User: The target is a response regulator from Desulfovibrionales.

Target sequence: MIIKDNLLNKDNIAVLLVDDEEALLTSLQRRLQLRGFNVFVANRGEEALGLAREENIDVAVLDVKMPGMDGRELLLALKQEHPDMQIIIQTGHGTFDPGDPEIADKIFSCLAKPCDFSLLKQTIVNAYTNKSSSSSSGSFES

Starting minibinder: SARERRERLAEIFNKIDDALYERFQELKKRAEEEGDEEAKKEAEAIKALMMALYDIAAKLKKKLKEEEEQQ

Reply: All structures here, and all effects on binding, are computed rather than measured.

User: What does changing the binder's Glu7 to Arg do?

Reply: It scores below the starting design. Glu7, in helix 1, only grazes target Asn6, yet with arginine the binder cannot be placed reliably. So faint a contact hardly explains that.

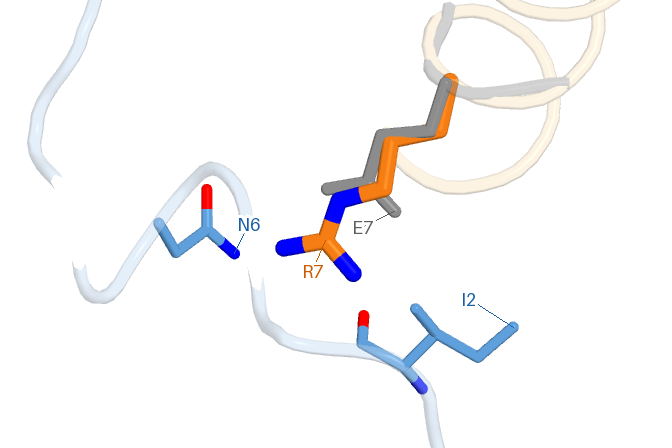
Glu7 to Arg on the earlier pose, with the old side chain gray, the new orange, and target Ile2 and Asn6 blue. These views use one predicted model apiece and draw its polar contacts as dashes; only those that persist from model to model count as bonds in the text.

User: And Lys47 to Tyr?

Reply: This variant scores above the start and becomes the working design. In helix 2, lysine merely brushes target Ala23, whereas tyrosine rests against Ala23 and Thr26, probably because its broad ring covers these small side chains better. The binder also shifts, and its Lys61 gains a hydrogen bond to the backbone of target Leu34.

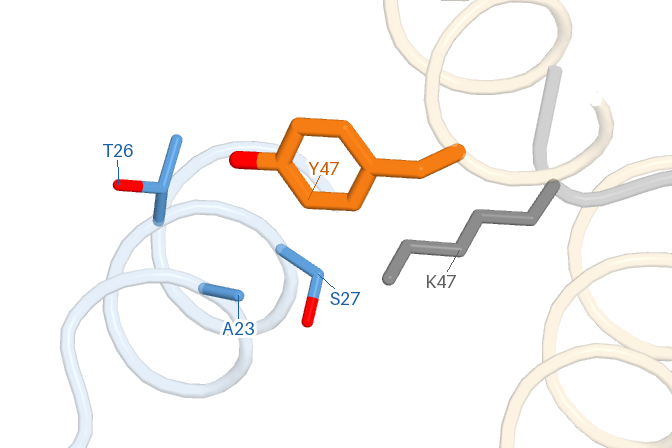
Lys47 to Tyr beside target Ala23, Thr26 and Ser27.

User: What about Lys61 to Leu?

Reply: It scores below the working design. Leucine's side chain cannot make that backbone hydrogen bond and scarcely reaches target Leu34, a likely cause. Binder Asp17 and Met51 also lose packing.

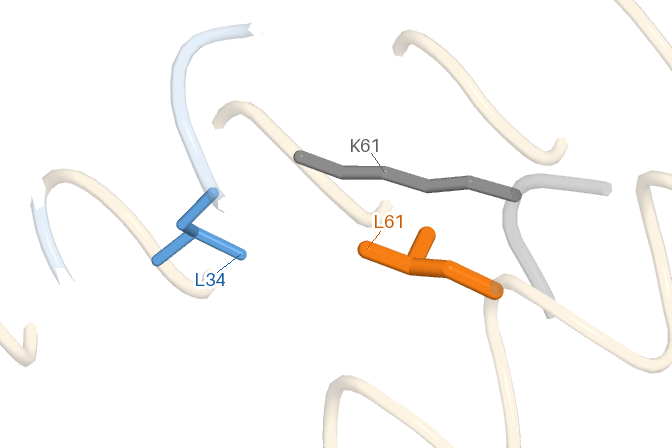
Lys61 to Leu beside target Leu34.

User: How does Arg6 to Phe fare?

Reply: The variant scores below the working design. Neither residue holds a target contact, but the binder shifts, losing its Lys61 hydrogen bond and Met51's packing against target Arg30. The effect appears indirect.

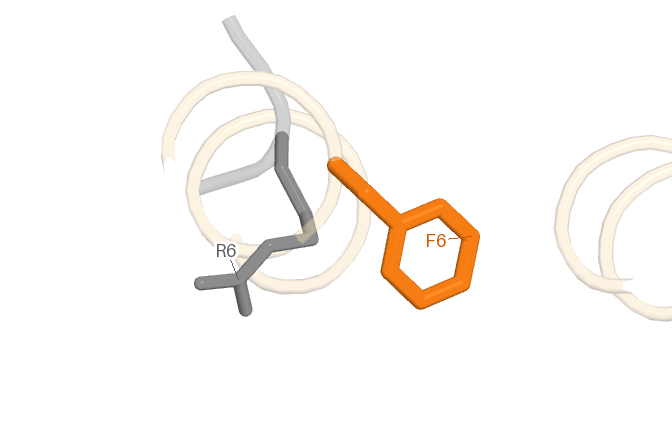
Arg6 to Phe, with no target residue near enough to draw.

User: Tyr47 to Lys with Tyr54 to Phe?

Reply: Together they score far below the working design, with no dependable placement. Beforehand, Tyr47 meets target Ala23 and Thr26, and Tyr54 meets target Arg30 and Leu34. Lys47 simply restores the starting residue, which allows an interface, so losing Tyr54's hydroxyl probably contributes.

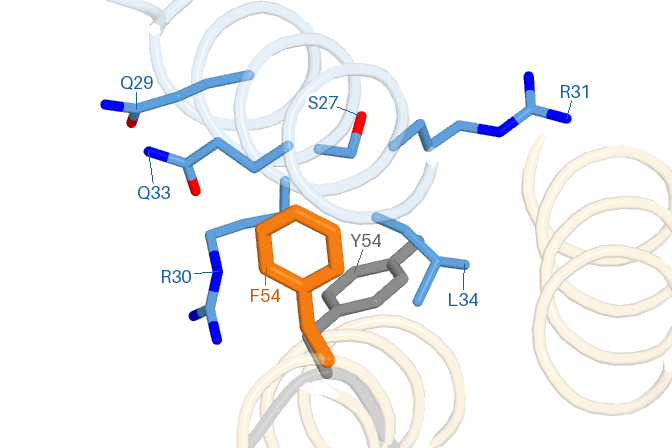
Tyr54 to Phe on the earlier pose, near target Arg30, Arg31 and Leu34.

User: What about Phe13 to Tyr with Tyr47 to Thr?

Reply: This pair scores far below the working design, and its position is uncertain. One substitution adds a hydroxyl to the ring lying against target Leu34, and the other removes the ring covering target Ala23 and Thr26. Either could be responsible.

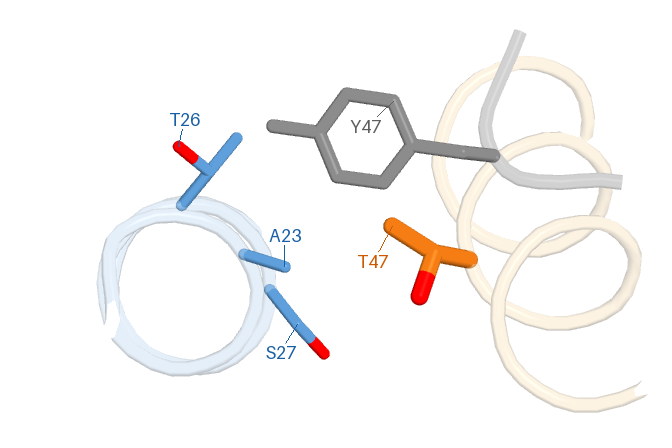
Tyr47 to Thr beside target Ala23, Thr26 and Ser27.

User: And Glu11 to Arg?

Reply: It scores about level with the working design and is not kept. Neither side chain engages the target consistently, which may explain the tolerance, although binder Lys28 loses its salt bridge to target Glu21.

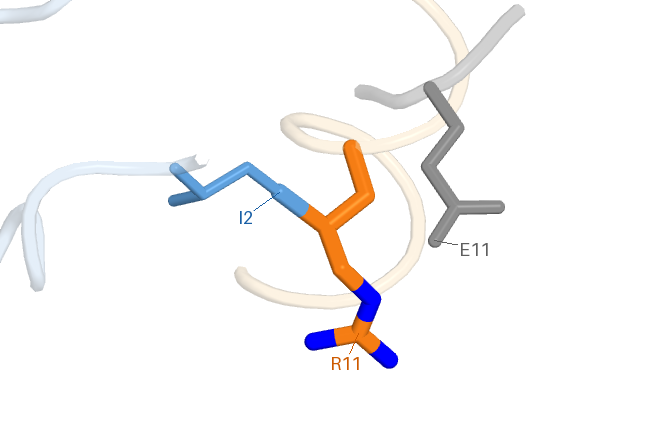
Glu11 to Arg near target Ile2.

User: Ala57 to Ser with Lys65 to Pro?

Reply: They score below the working design. Residue 57 skims target Leu34 either way, while residue 65 loses a faint contact with target Asn9. The contacts explain little; both substitutions, especially proline, could destabilize helix 2.

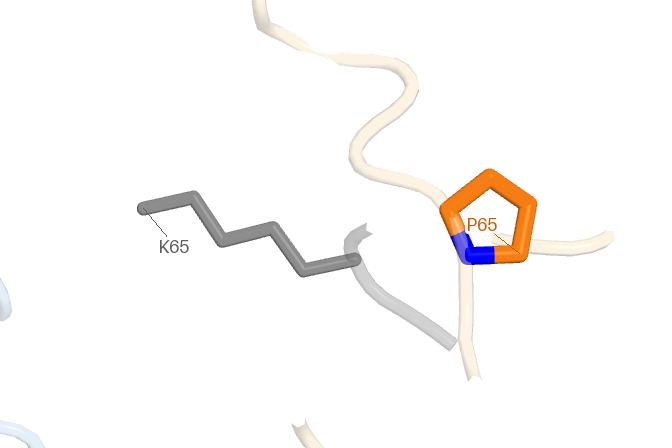
Lys65 to Pro, with the old binder on the new pose and no target residue in range.

User: How about Lys28 to Phe with Tyr47 to Glu?

Reply: The variant scores far below the working design and has no trustworthy pose. It gives up both the salt bridge to target Glu21 and the ring over target Ala23 and Thr26, so their costs cannot be separated.

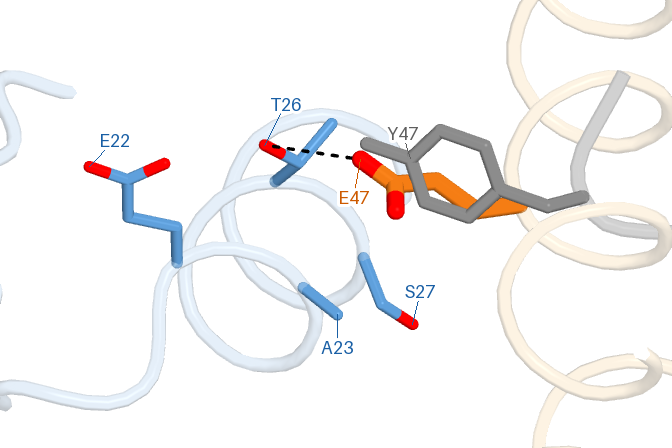
Tyr47 to Glu near target Glu22, Ala23, Thr26 and Ser27.

User: And Lys65 to Phe?

Reply: It scores roughly even with the working design, so Lys65 stays. The glancing contact with target Asn9 disappears, as does binder Tyr47's packing against target Ala23, and the new ring finds no lasting partner.

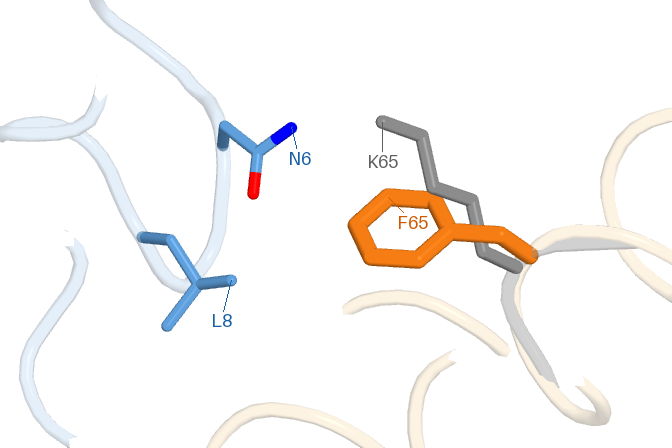
Lys65 to Phe near target Asn6 and Leu8, with the old binder on the new pose.

User: What about Tyr21 to Asn with Ala52 to Glu?

Reply: They score far above the working design, and both are carried forward. Asparagine lies against target Arg31 as tyrosine does, while residue 52 has no stable contact in either form. Binder Phe24 and Ala57 now pack against target Ala23 and Leu34, respectively, though binder Asp17 leaves Leu34. Binder Asn14 trades its packing and backbone hydrogen bond with target Arg35 for a different hydrogen bond to it. A smaller residue 21 may let the helices settle closer, but neither substitution is tested alone.

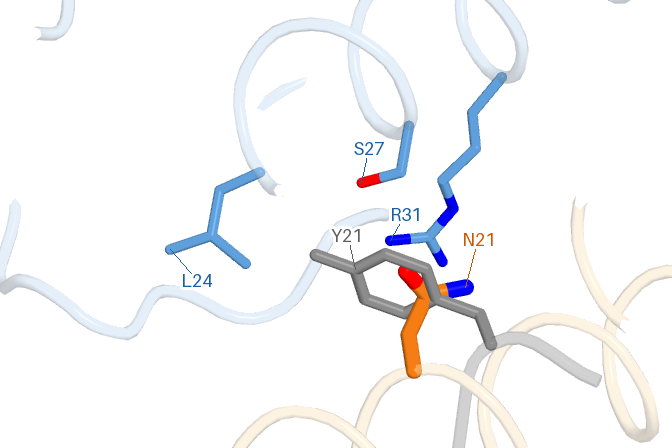
Tyr21 to Asn beside target Leu24, Ser27 and Arg31.

User: How does Asn14 to His fare?

Reply: It scores below the working design. Histidine leans on target Leu34 and Arg35 instead of hydrogen bonding to Arg35. The binder shifts, and despite some new contacts, its Phe24 and Tyr47 stop packing against target Ala23. The bulkier residue may lever them away.

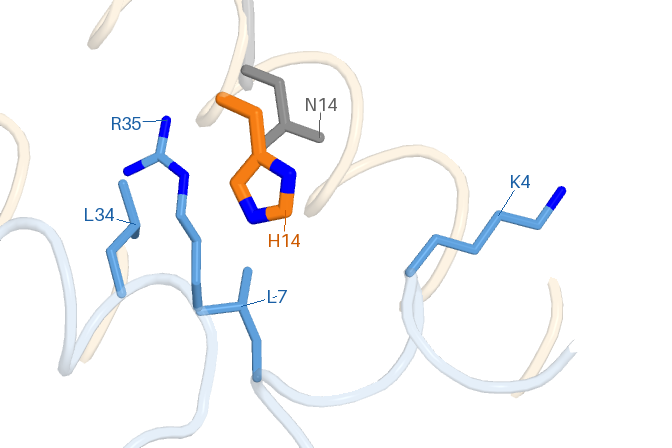
Asn14 to His near target Leu34 and Arg35, with the old binder on the new pose.

User: Tyr47 to Phe with Met50 to Lys?

Reply: This variant scores far below the working design, with no reliable placement. In the working design, Tyr47 both covers target Ala23 and hydrogen bonds to its backbone, while Met50 grazes target Ser27. The missing hydroxyl, the added charge or both could be at fault.

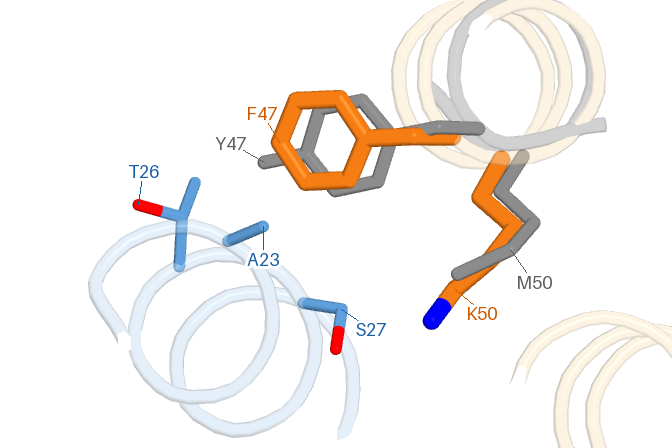
Tyr47 to Phe and Met50 to Lys on the earlier pose, near target Ala23, Thr26 and Ser27.

User: And Phe13 to Glu with Asn21 to Asp?

Reply: The pair scores far below the working design. Asp21 adds a salt bridge to target Arg31, while Glu13 keeps phenylalanine's contact with target Leu34 but not Arg35. Binder Phe24, Tyr47 and Ala57 all lose packing. A charge against hydrophobic Leu34 is plausibly costly, though Asp21 may share the blame.

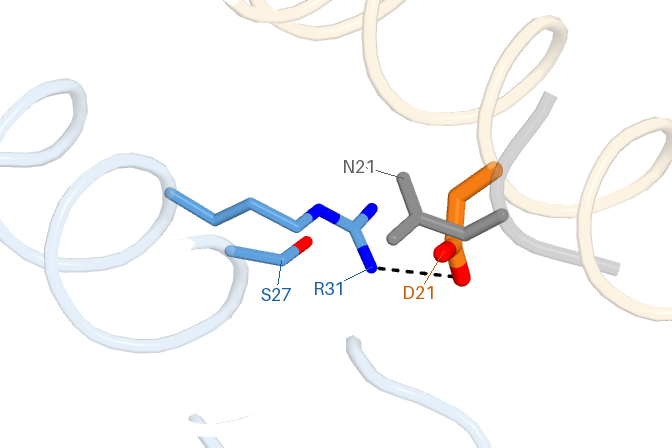
Asn21 to Asp beside target Ser27 and Arg31.

User: What about Phe24 to Trp?

Reply: It scores above the working design and is kept. Tryptophan retains the contacts with target Ala23 and Leu24 and extends to Ser27, which binder Met51 stops packing against. The larger ring seems to cover this patch more fully.

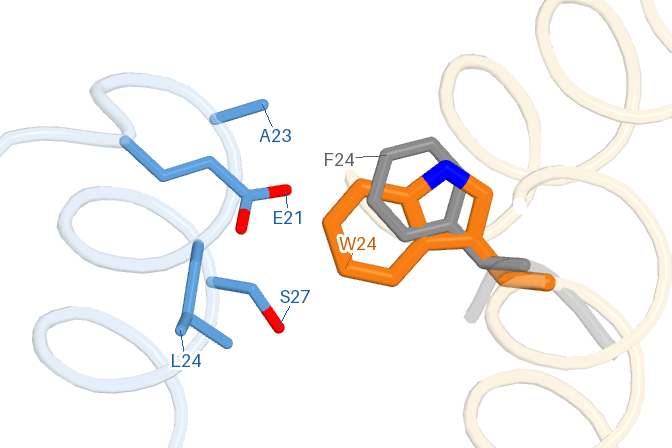
Phe24 to Trp beside target Glu21, Ala23, Leu24 and Ser27.

User: Tyr47 to Ile with Met51 to Phe?

Reply: They score far below the working design, leaving the pose unresolved. Isoleucine lacks the ring and hydroxyl that tyrosine offers target Ala23. Phenylalanine might crowd target Thr26, Ser27 and Arg30, which methionine only brushes. Neither effect is isolated.

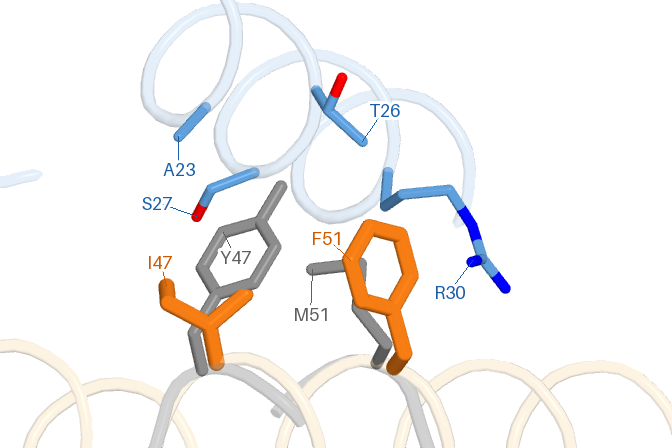
Tyr47 to Ile and Met51 to Phe on the earlier pose, near target Ala23, Thr26, Ser27 and Arg30.

User: Which design is best overall?

Reply: The one combining Tyr21 to Asn, Phe24 to Trp, Lys47 to Tyr and Ala52 to Glu. It scores far above the start, with a confidently predicted interface.

Final sequence: SARERRERLAEIFNKIDDALNERWQELKKRAEEEGDEEAKKEAEAIYALMMELYDIAAKLKKKLKEEEEQQ

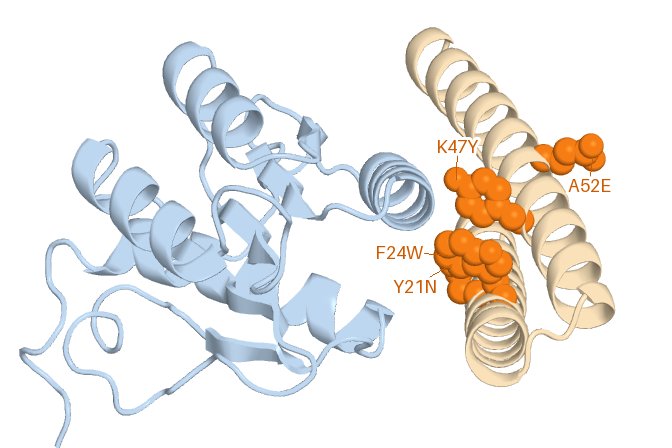
The final complex, with the target pale blue, the binder pale orange and the substituted side chains as orange spheres.

User: What does this target want from a binder?

Reply: The predictions favor large aromatics around target Ala23: binder Trp24 for coverage, and Tyr47 for packing and a hydrogen bond. Around target Leu34, they favor nonpolar surfaces from binder Phe13, Tyr54 and Ala57, with Lys61 bonding to the target backbone.

Complementary charges surround this packing. Binder Asp17 pairs with target Arg31 and Arg35, Asp18 with target Arg31, Asp55 with target Arg30, and Lys28 with target Glu21. Compact asparagines at binder positions 14 and 21 hydrogen bond to target Arg35 and Ser27, though Asn21's benefit is seen only alongside Glu52.

The predictions argue against histidine at binder position 14, leucine at 61, and even the peripheral Phe6 and Arg7. Paired substitutions also suggest avoiding charge at 13, proline at 65 and the loss of Tyr47 or Tyr54. Extra salt bridges are not predicted to help when the packing around target Ala23 is lost.